Peptide deformylase is the bacterial enzyme that removes the formyl group from the start of newly made proteins. The site considered here combines the end of a helix and the loop after it with a second loop, nearby strands and an aromatic side chain from another helix. The binder was a nanobody of 119 residues, numbered sequentially along its chain rather than by an antibody scheme. All structures and outcomes described here were computed, and none was measured.

Target sequence: MGLLEIKKYPNPILREKCSSVKEITEEIKKLIKNMFETMYANDGVGLAAPQVGIKKRVIVVDVGQMPIALVNPKILKKKRKTWSMTEGCLSLPEIAVEVKRPQEVEIEGLDKYGKKVNMKVSGFLSRSLQHEIDHLDGILIIDKVGFLKKRRLIKQLMKITS

Starting nanobody: QVQLVESGGGLVQAGGSLRLSCAASGITSSGYSLGWYRQAPGKERELVAGIRSSSGYTYYADSVKGRFTISRDNAKNTVYLQMNSLKPEDTAVYYCAARVFDKGEEPYWGQGTQVTVSS

In the starting model, the nanobody's S33, Y59 and R99 made hydrogen bonds to the target's D43, with R99 also forming a salt bridge. In CDR2, R52 and Y57 lay against target Y40, while R52 and S54 bonded to target D62. From CDR3, F101 and D102 met target F124, and E105 reached target G88. Each step made one or more swaps in the running best and was compared with it.

The first step, S54R/F101Y, was predicted to be strongly deleterious. Binder S54 had bonded to the target's D62 and rested on its G64, while F101 had sat against target V45 and F124. The variant could not be placed reliably on the target. Arginine may have been a poor fit, or the tyrosine hydroxyl unwelcome on a greasy patch, but the paired swaps could not be judged separately.

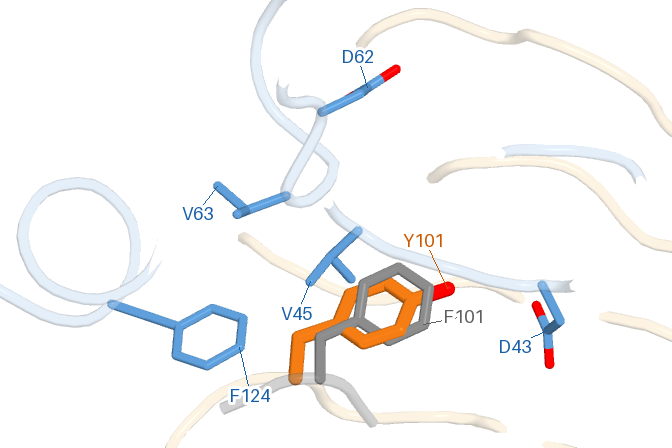
F101Y near target V45, V63 and F124, with the old side chain in gray, the new one in orange and target residues in blue. These views use one predicted model apiece and draw its polar contacts as dashes; the discussion ignores those that don't recur across predictions.

With S54K/Y57V, predicted affinity was lower. Lysine replaced the serine that bonded to target D62, and valine removed the ring that lay on target Y40. No dependable binding arrangement emerged. A positive charge near D62 might look attractive, but it had now appeared in two losing variants, each time alongside another swap.

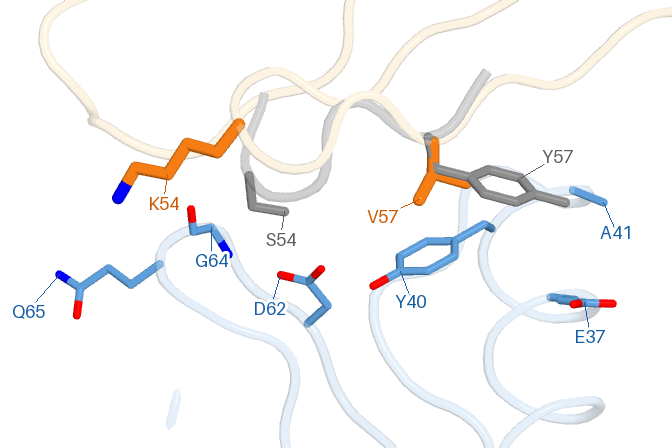
Y57V and S54K laid onto the earlier pose, near target Y40, D62 and G64.

S33A, on its own, was predicted to be highly deleterious. Alanine is serine without the hydroxyl, so this CDR1 swap removed the group that bonded to target D43, and the model no longer settled on a pose. That small polar contact appeared to matter a great deal.

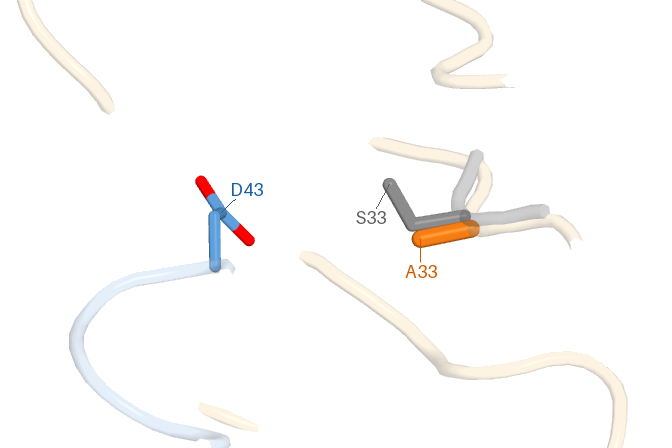
S33A beside target D43.

Next came S30V/G31V/Y59S, which lowered predicted affinity. Binder S30 and G31 had only skimmed the target's V63–Q65 loop, whereas Y59 had covered target A41 and D43 and bonded to the latter. The new pose was uncertain. Serine probably lacked tyrosine's reach, though two branched valines could also have disturbed CDR1.

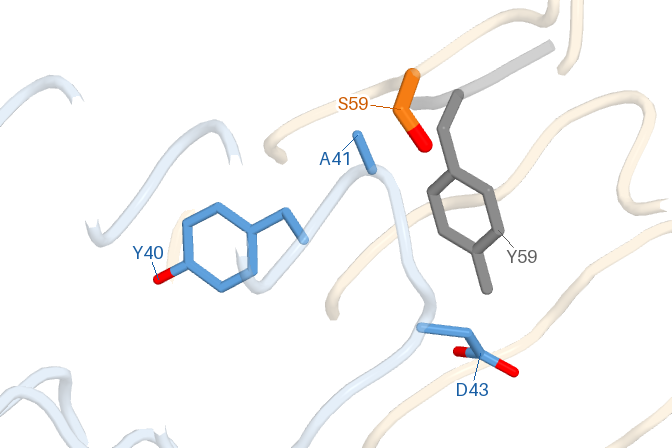
Y59S near target Y40, A41 and D43.

Predicted affinity fell steeply with G31D/S55G/Y57F. Binder G31 had grazed target V63 and G64, S55 had grazed Y40 and D62, and Y57 had leaned on Y40. Phenylalanine kept the ring, yet the complex was not convincingly modelled. Removing one glycine and adding another may have altered both loops, but the cause remained open.

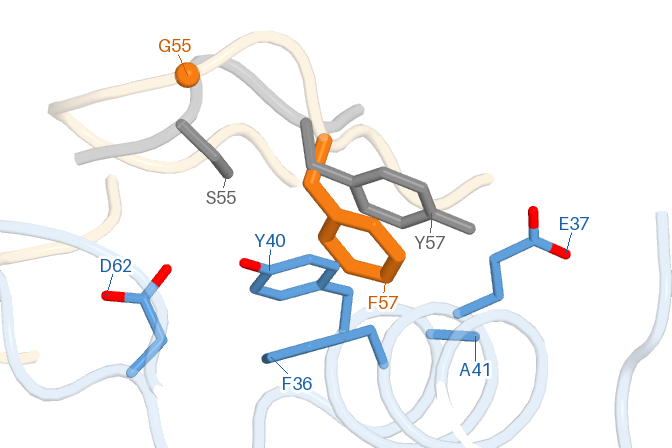
Y57F and S55G laid onto the earlier pose, near target Y40, A41 and D62.

S54R/F101H was predicted to be severely deleterious. It again gave up the serine's bond to target D62, and it put a smaller, more polar ring where phenylalanine had met target V45 and F124. No trustworthy pose resulted. Since both F101 swaps had come with S54R, the arginine alone could have explained both losses.

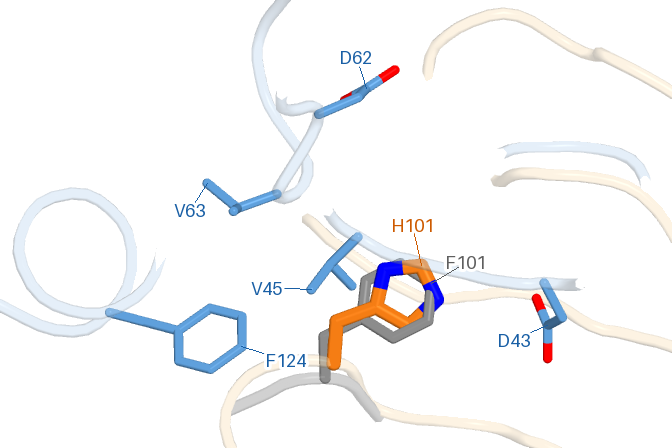
F101H laid onto the earlier pose, near target V45, V63 and F124.

The swap R99K was predicted to be neutral. In CDR3, lysine kept the hydrogen bond to the backbone of target D43 but lost arginine's salt bridge and close packing with that residue. This suggested that the salt bridge was dispensable. The starting design remained the running best.

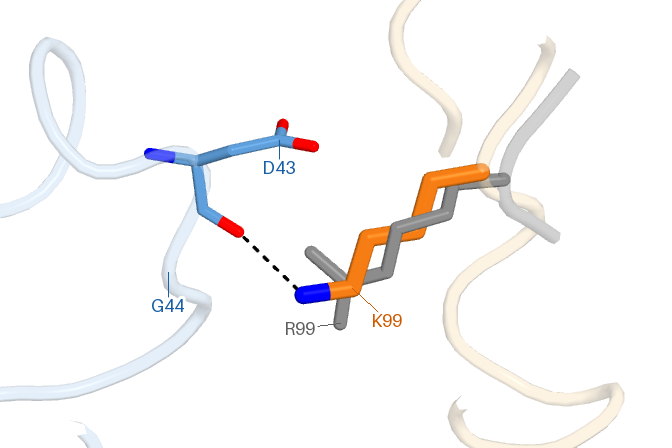
R99K near target D43 and G44.

P107S left predicted affinity about the same and was not kept. Neither side chain at this CDR3 position touched the target consistently. Elsewhere, binder S33 lost its bond to target D43 and Y59 lost its packing on A41 and D43, while the framework's Y37 gained a bond to D43. One hydroxyl may have stood in for another.

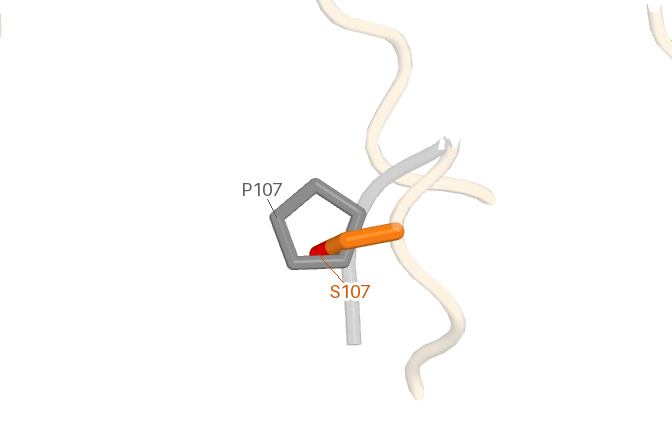
P107S with the old binder laid onto the new pose and no target residue close enough to draw.

E105P was predicted to be beneficial and became the running best. The glutamate had touched target G88 and bonded to its backbone, whereas proline rested against both T86 and G88. The gain came despite losing that bond and the one between binder S54 and target D62. A compact, uncharged ring may suit this surface, and proline may also have steadied CDR3.

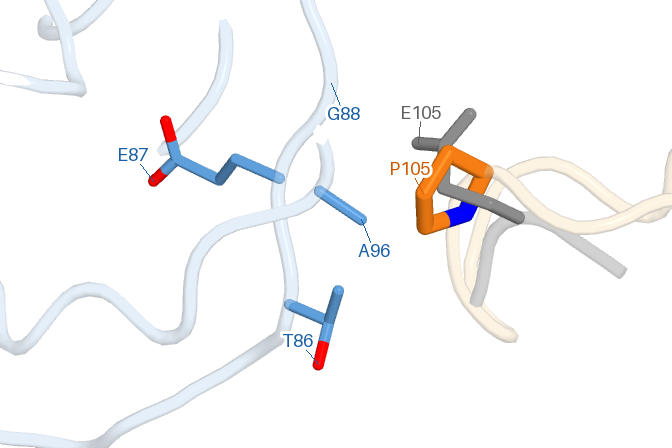
E105P near target T86, E87 and G88.

For G31Y/S33A/D102K, predicted affinity was far lower. These swaps put a large ring beside target V63 and G64, removed the hydroxyl serving D43, and reversed the charge next to F124. The model gave no reliable placement. S33A had already been damaging alone, so little could be learned about its companions.

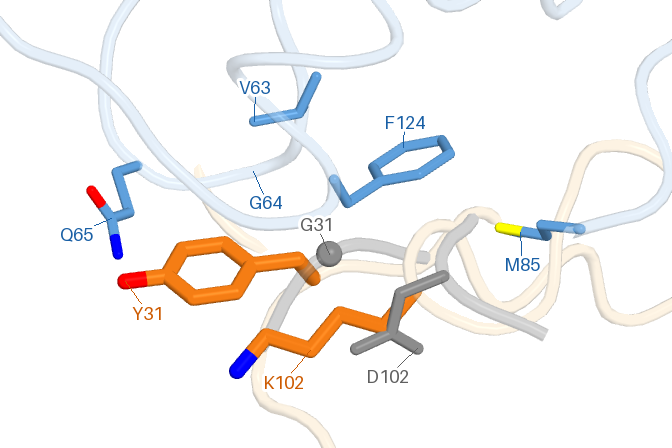
G31Y and D102K laid onto the earlier pose, near target V63, G64 and F124.

S33D/R99A/P105F was predicted to be very deleterious. Aspartate put a negative charge beside target D43, alanine removed a positive one, and phenylalanine replaced the proline on target T86 and G88. The pose became uncertain. Charge repulsion at D43 was a plausible cause, although the bulkier ring could have contributed.

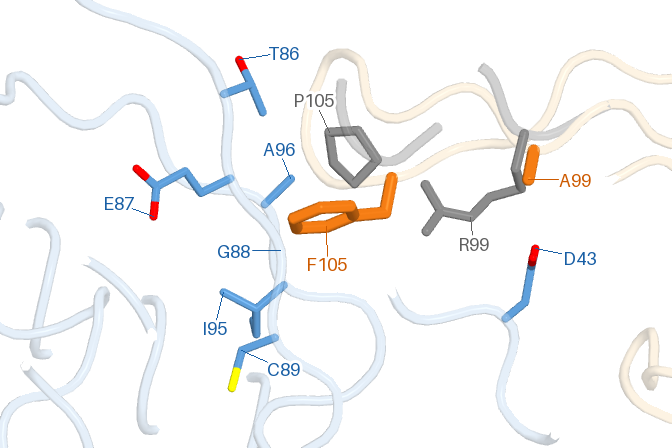
P105F and R99A laid onto the earlier pose, near target D43, T86 and G88.

With S30H/S55T, predicted affinity was higher, and both swaps passed into the running best. Histidine brushed target G64 and Q65, where serine had brushed only G64. Threonine lightly touched target Y40 and D62, where the preceding model's serine had no consistent contact. Such faint contacts did not really explain the gain.

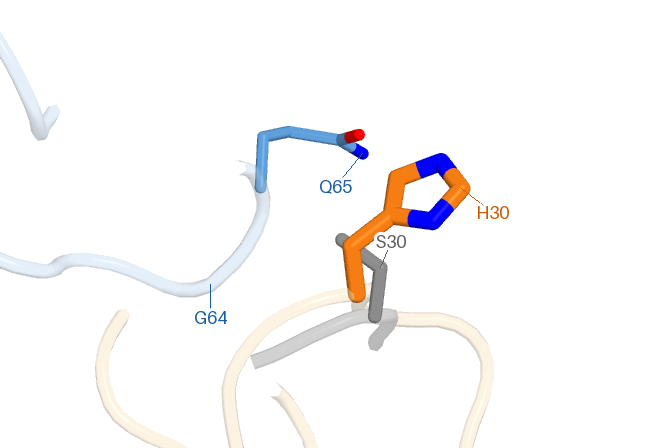
S30H near target G64 and Q65.

H30S/S54M/Y57I was predicted to be beneficial, giving a new running best. Position 30 returned to serine and drew away from the target. Binder S54 had regained its bond to target D62 in the preceding model, and methionine traded that for contact along G64 and Q65. Isoleucine stayed on target Y40 and exchanged A41 for P67. In the framework, Y37 gained a bond to target D43, and L47 settled against A41 and D43.

Flexible, uncharged methionine may fit where arginine and lysine did not, and isoleucine may cover more of the nonpolar surface than the shorter valine could. Neither swap was tested alone, so the credit stayed with the combination.

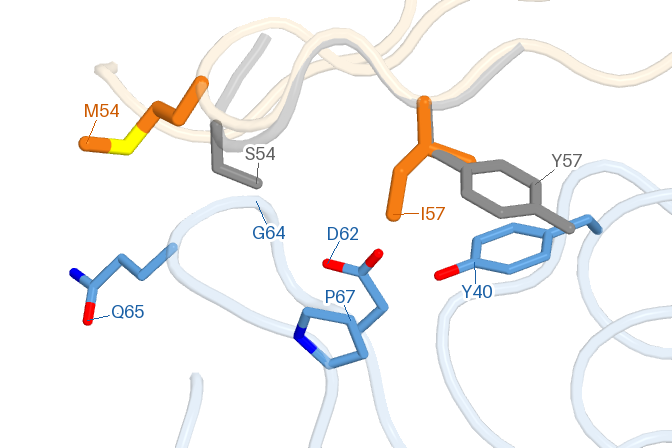
Y57I and S54M near target Y40, G64, Q65 and P67, with the old binder laid onto the new pose.

G31F alone lowered predicted affinity sharply. Glycine had just touched target V63, but phenylalanine found no lasting contact. Binder Y32 moved onto target V45, Y59 lost its hold on D43, and L47 left A41. New contacts from Y59 to target A41 and from P105 to A96 did not compensate. Glycine probably allowed a loop shape or close approach that a larger residue could not.

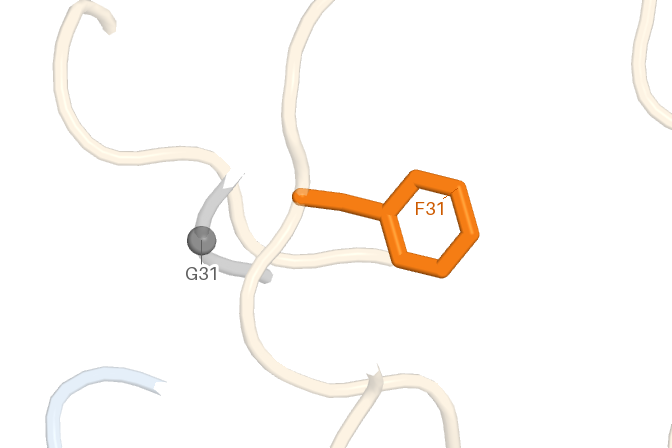
G31F with the old binder laid onto the new pose and no target residue close enough to draw.

The combination G31F/G104T/E106K was predicted to be strongly deleterious. None of the new side chains engaged the target, and the light touch of binder G104 on target M85 and T86 disappeared. Binder M54 gained a backbone bond to target G64, but Y59 again let go of D43, much as with G31F alone.

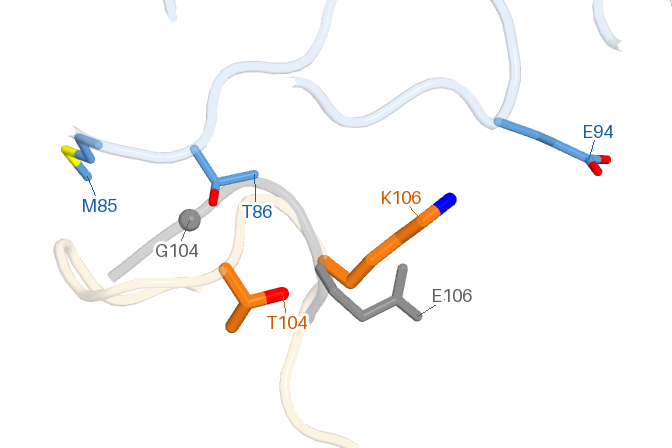
G104T and E106K near target M85, T86 and E94.

G31F/G104T gave much lower predicted affinity. This time threonine did rest on target T86 and G88, but binder P105 lost T86, D102 lost F124, and R99 lost its bond to the D43 backbone. Fresh contacts, including binder Y32 on target V45, seemed to reflect a shifted interface rather than a better one.

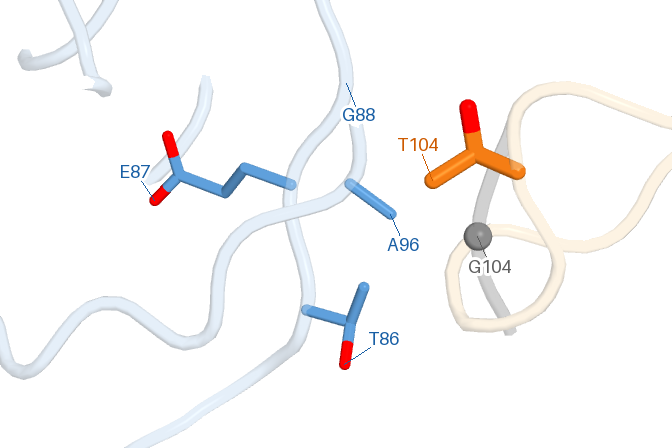
G104T near target T86, E87 and G88, with the old binder laid onto the new pose.

For G31F/E106K, the prediction was heavily deleterious. Neither new side chain made steady contact, binder Y32 again met target V45, and both Y59 and R99 lost their bonds to target D43. Every variant with G31F had fared about as poorly, which left the effects of G104T and E106K unresolved.

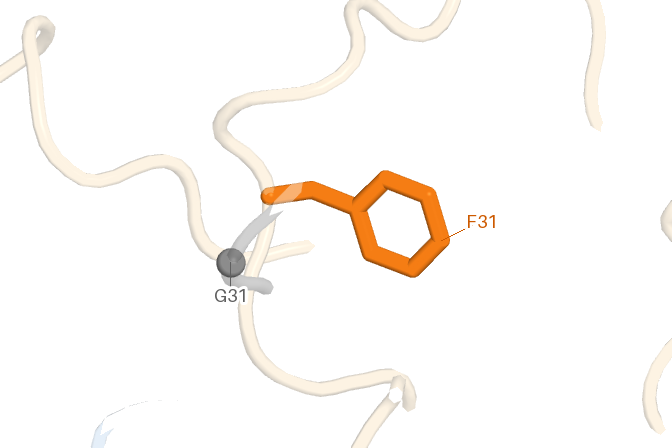
G31F in the G31F/E106K variant, with the old binder laid onto the new pose and no target residue close enough to draw.

S33Y reduced predicted affinity by a wide margin. Tyrosine pressed against target D43 without making serine's hydrogen bond. Binder R52 also lost its salt bridge to D43, and Y59 lost its hydrogen bond there. Taken with S33A, this suggested that the position needs both a hydroxyl and a small size.

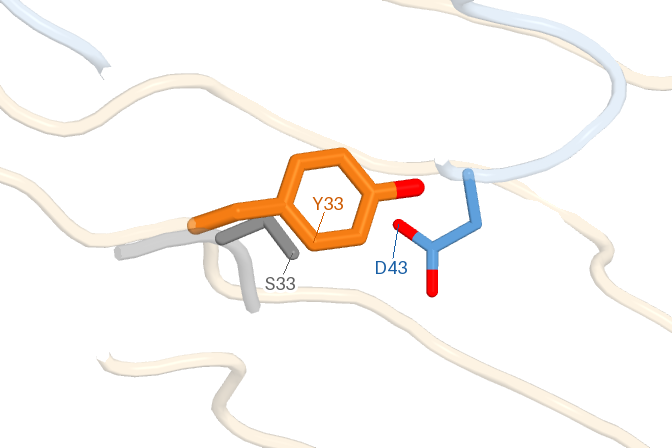
S33Y beside target D43.

The best design overall was the one reached with H30S/S54M/Y57I, which differed from the start by S54M/S55T/Y57I/E105P. Its predicted affinity was far higher than the starting nanobody's, and its interface was modelled with confidence.

Final nanobody: QVQLVESGGGLVQAGGSLRLSCAASGITSSGYSLGWYRQAPGKERELVAGIRSMTGITYYADSVKGRFTISRDNAKNTVYLQMNSLKPEDTAVYYCAARVFDKGPEPYWGQGTQVTVSS

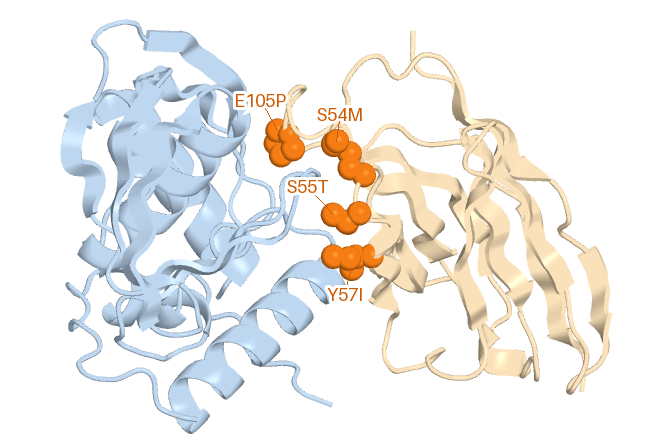
The whole final complex, with the target in pale blue, the binder in pale orange and side chains that differ from the start as orange spheres.

Above all, the predictions favor a binder that surrounds target D43 with hydrogen bond donors. That means a small hydroxyl at binder position 33, tyrosines at 37 and 59, arginine at 52 for the salt bridge, and a long basic side chain at 99 to reach the backbone. Around this polar centre they favor nonpolar contacts: L47 on target A41, M54 along G64 and Q65, I57 on Y40 and P67, and P105 on T86 and G88. Binder F101 covers target V45, V63 and F124, with D102 also on F124, though neither was varied alone.

The clearest things to avoid are removing the hydroxyl or adding bulk at binder position 33, and putting a large ring in place of G31. On weaker evidence from combined swaps, the predictions also disfavor other replacements for G31, a positive charge at 54, and extra negative charge beside target D43.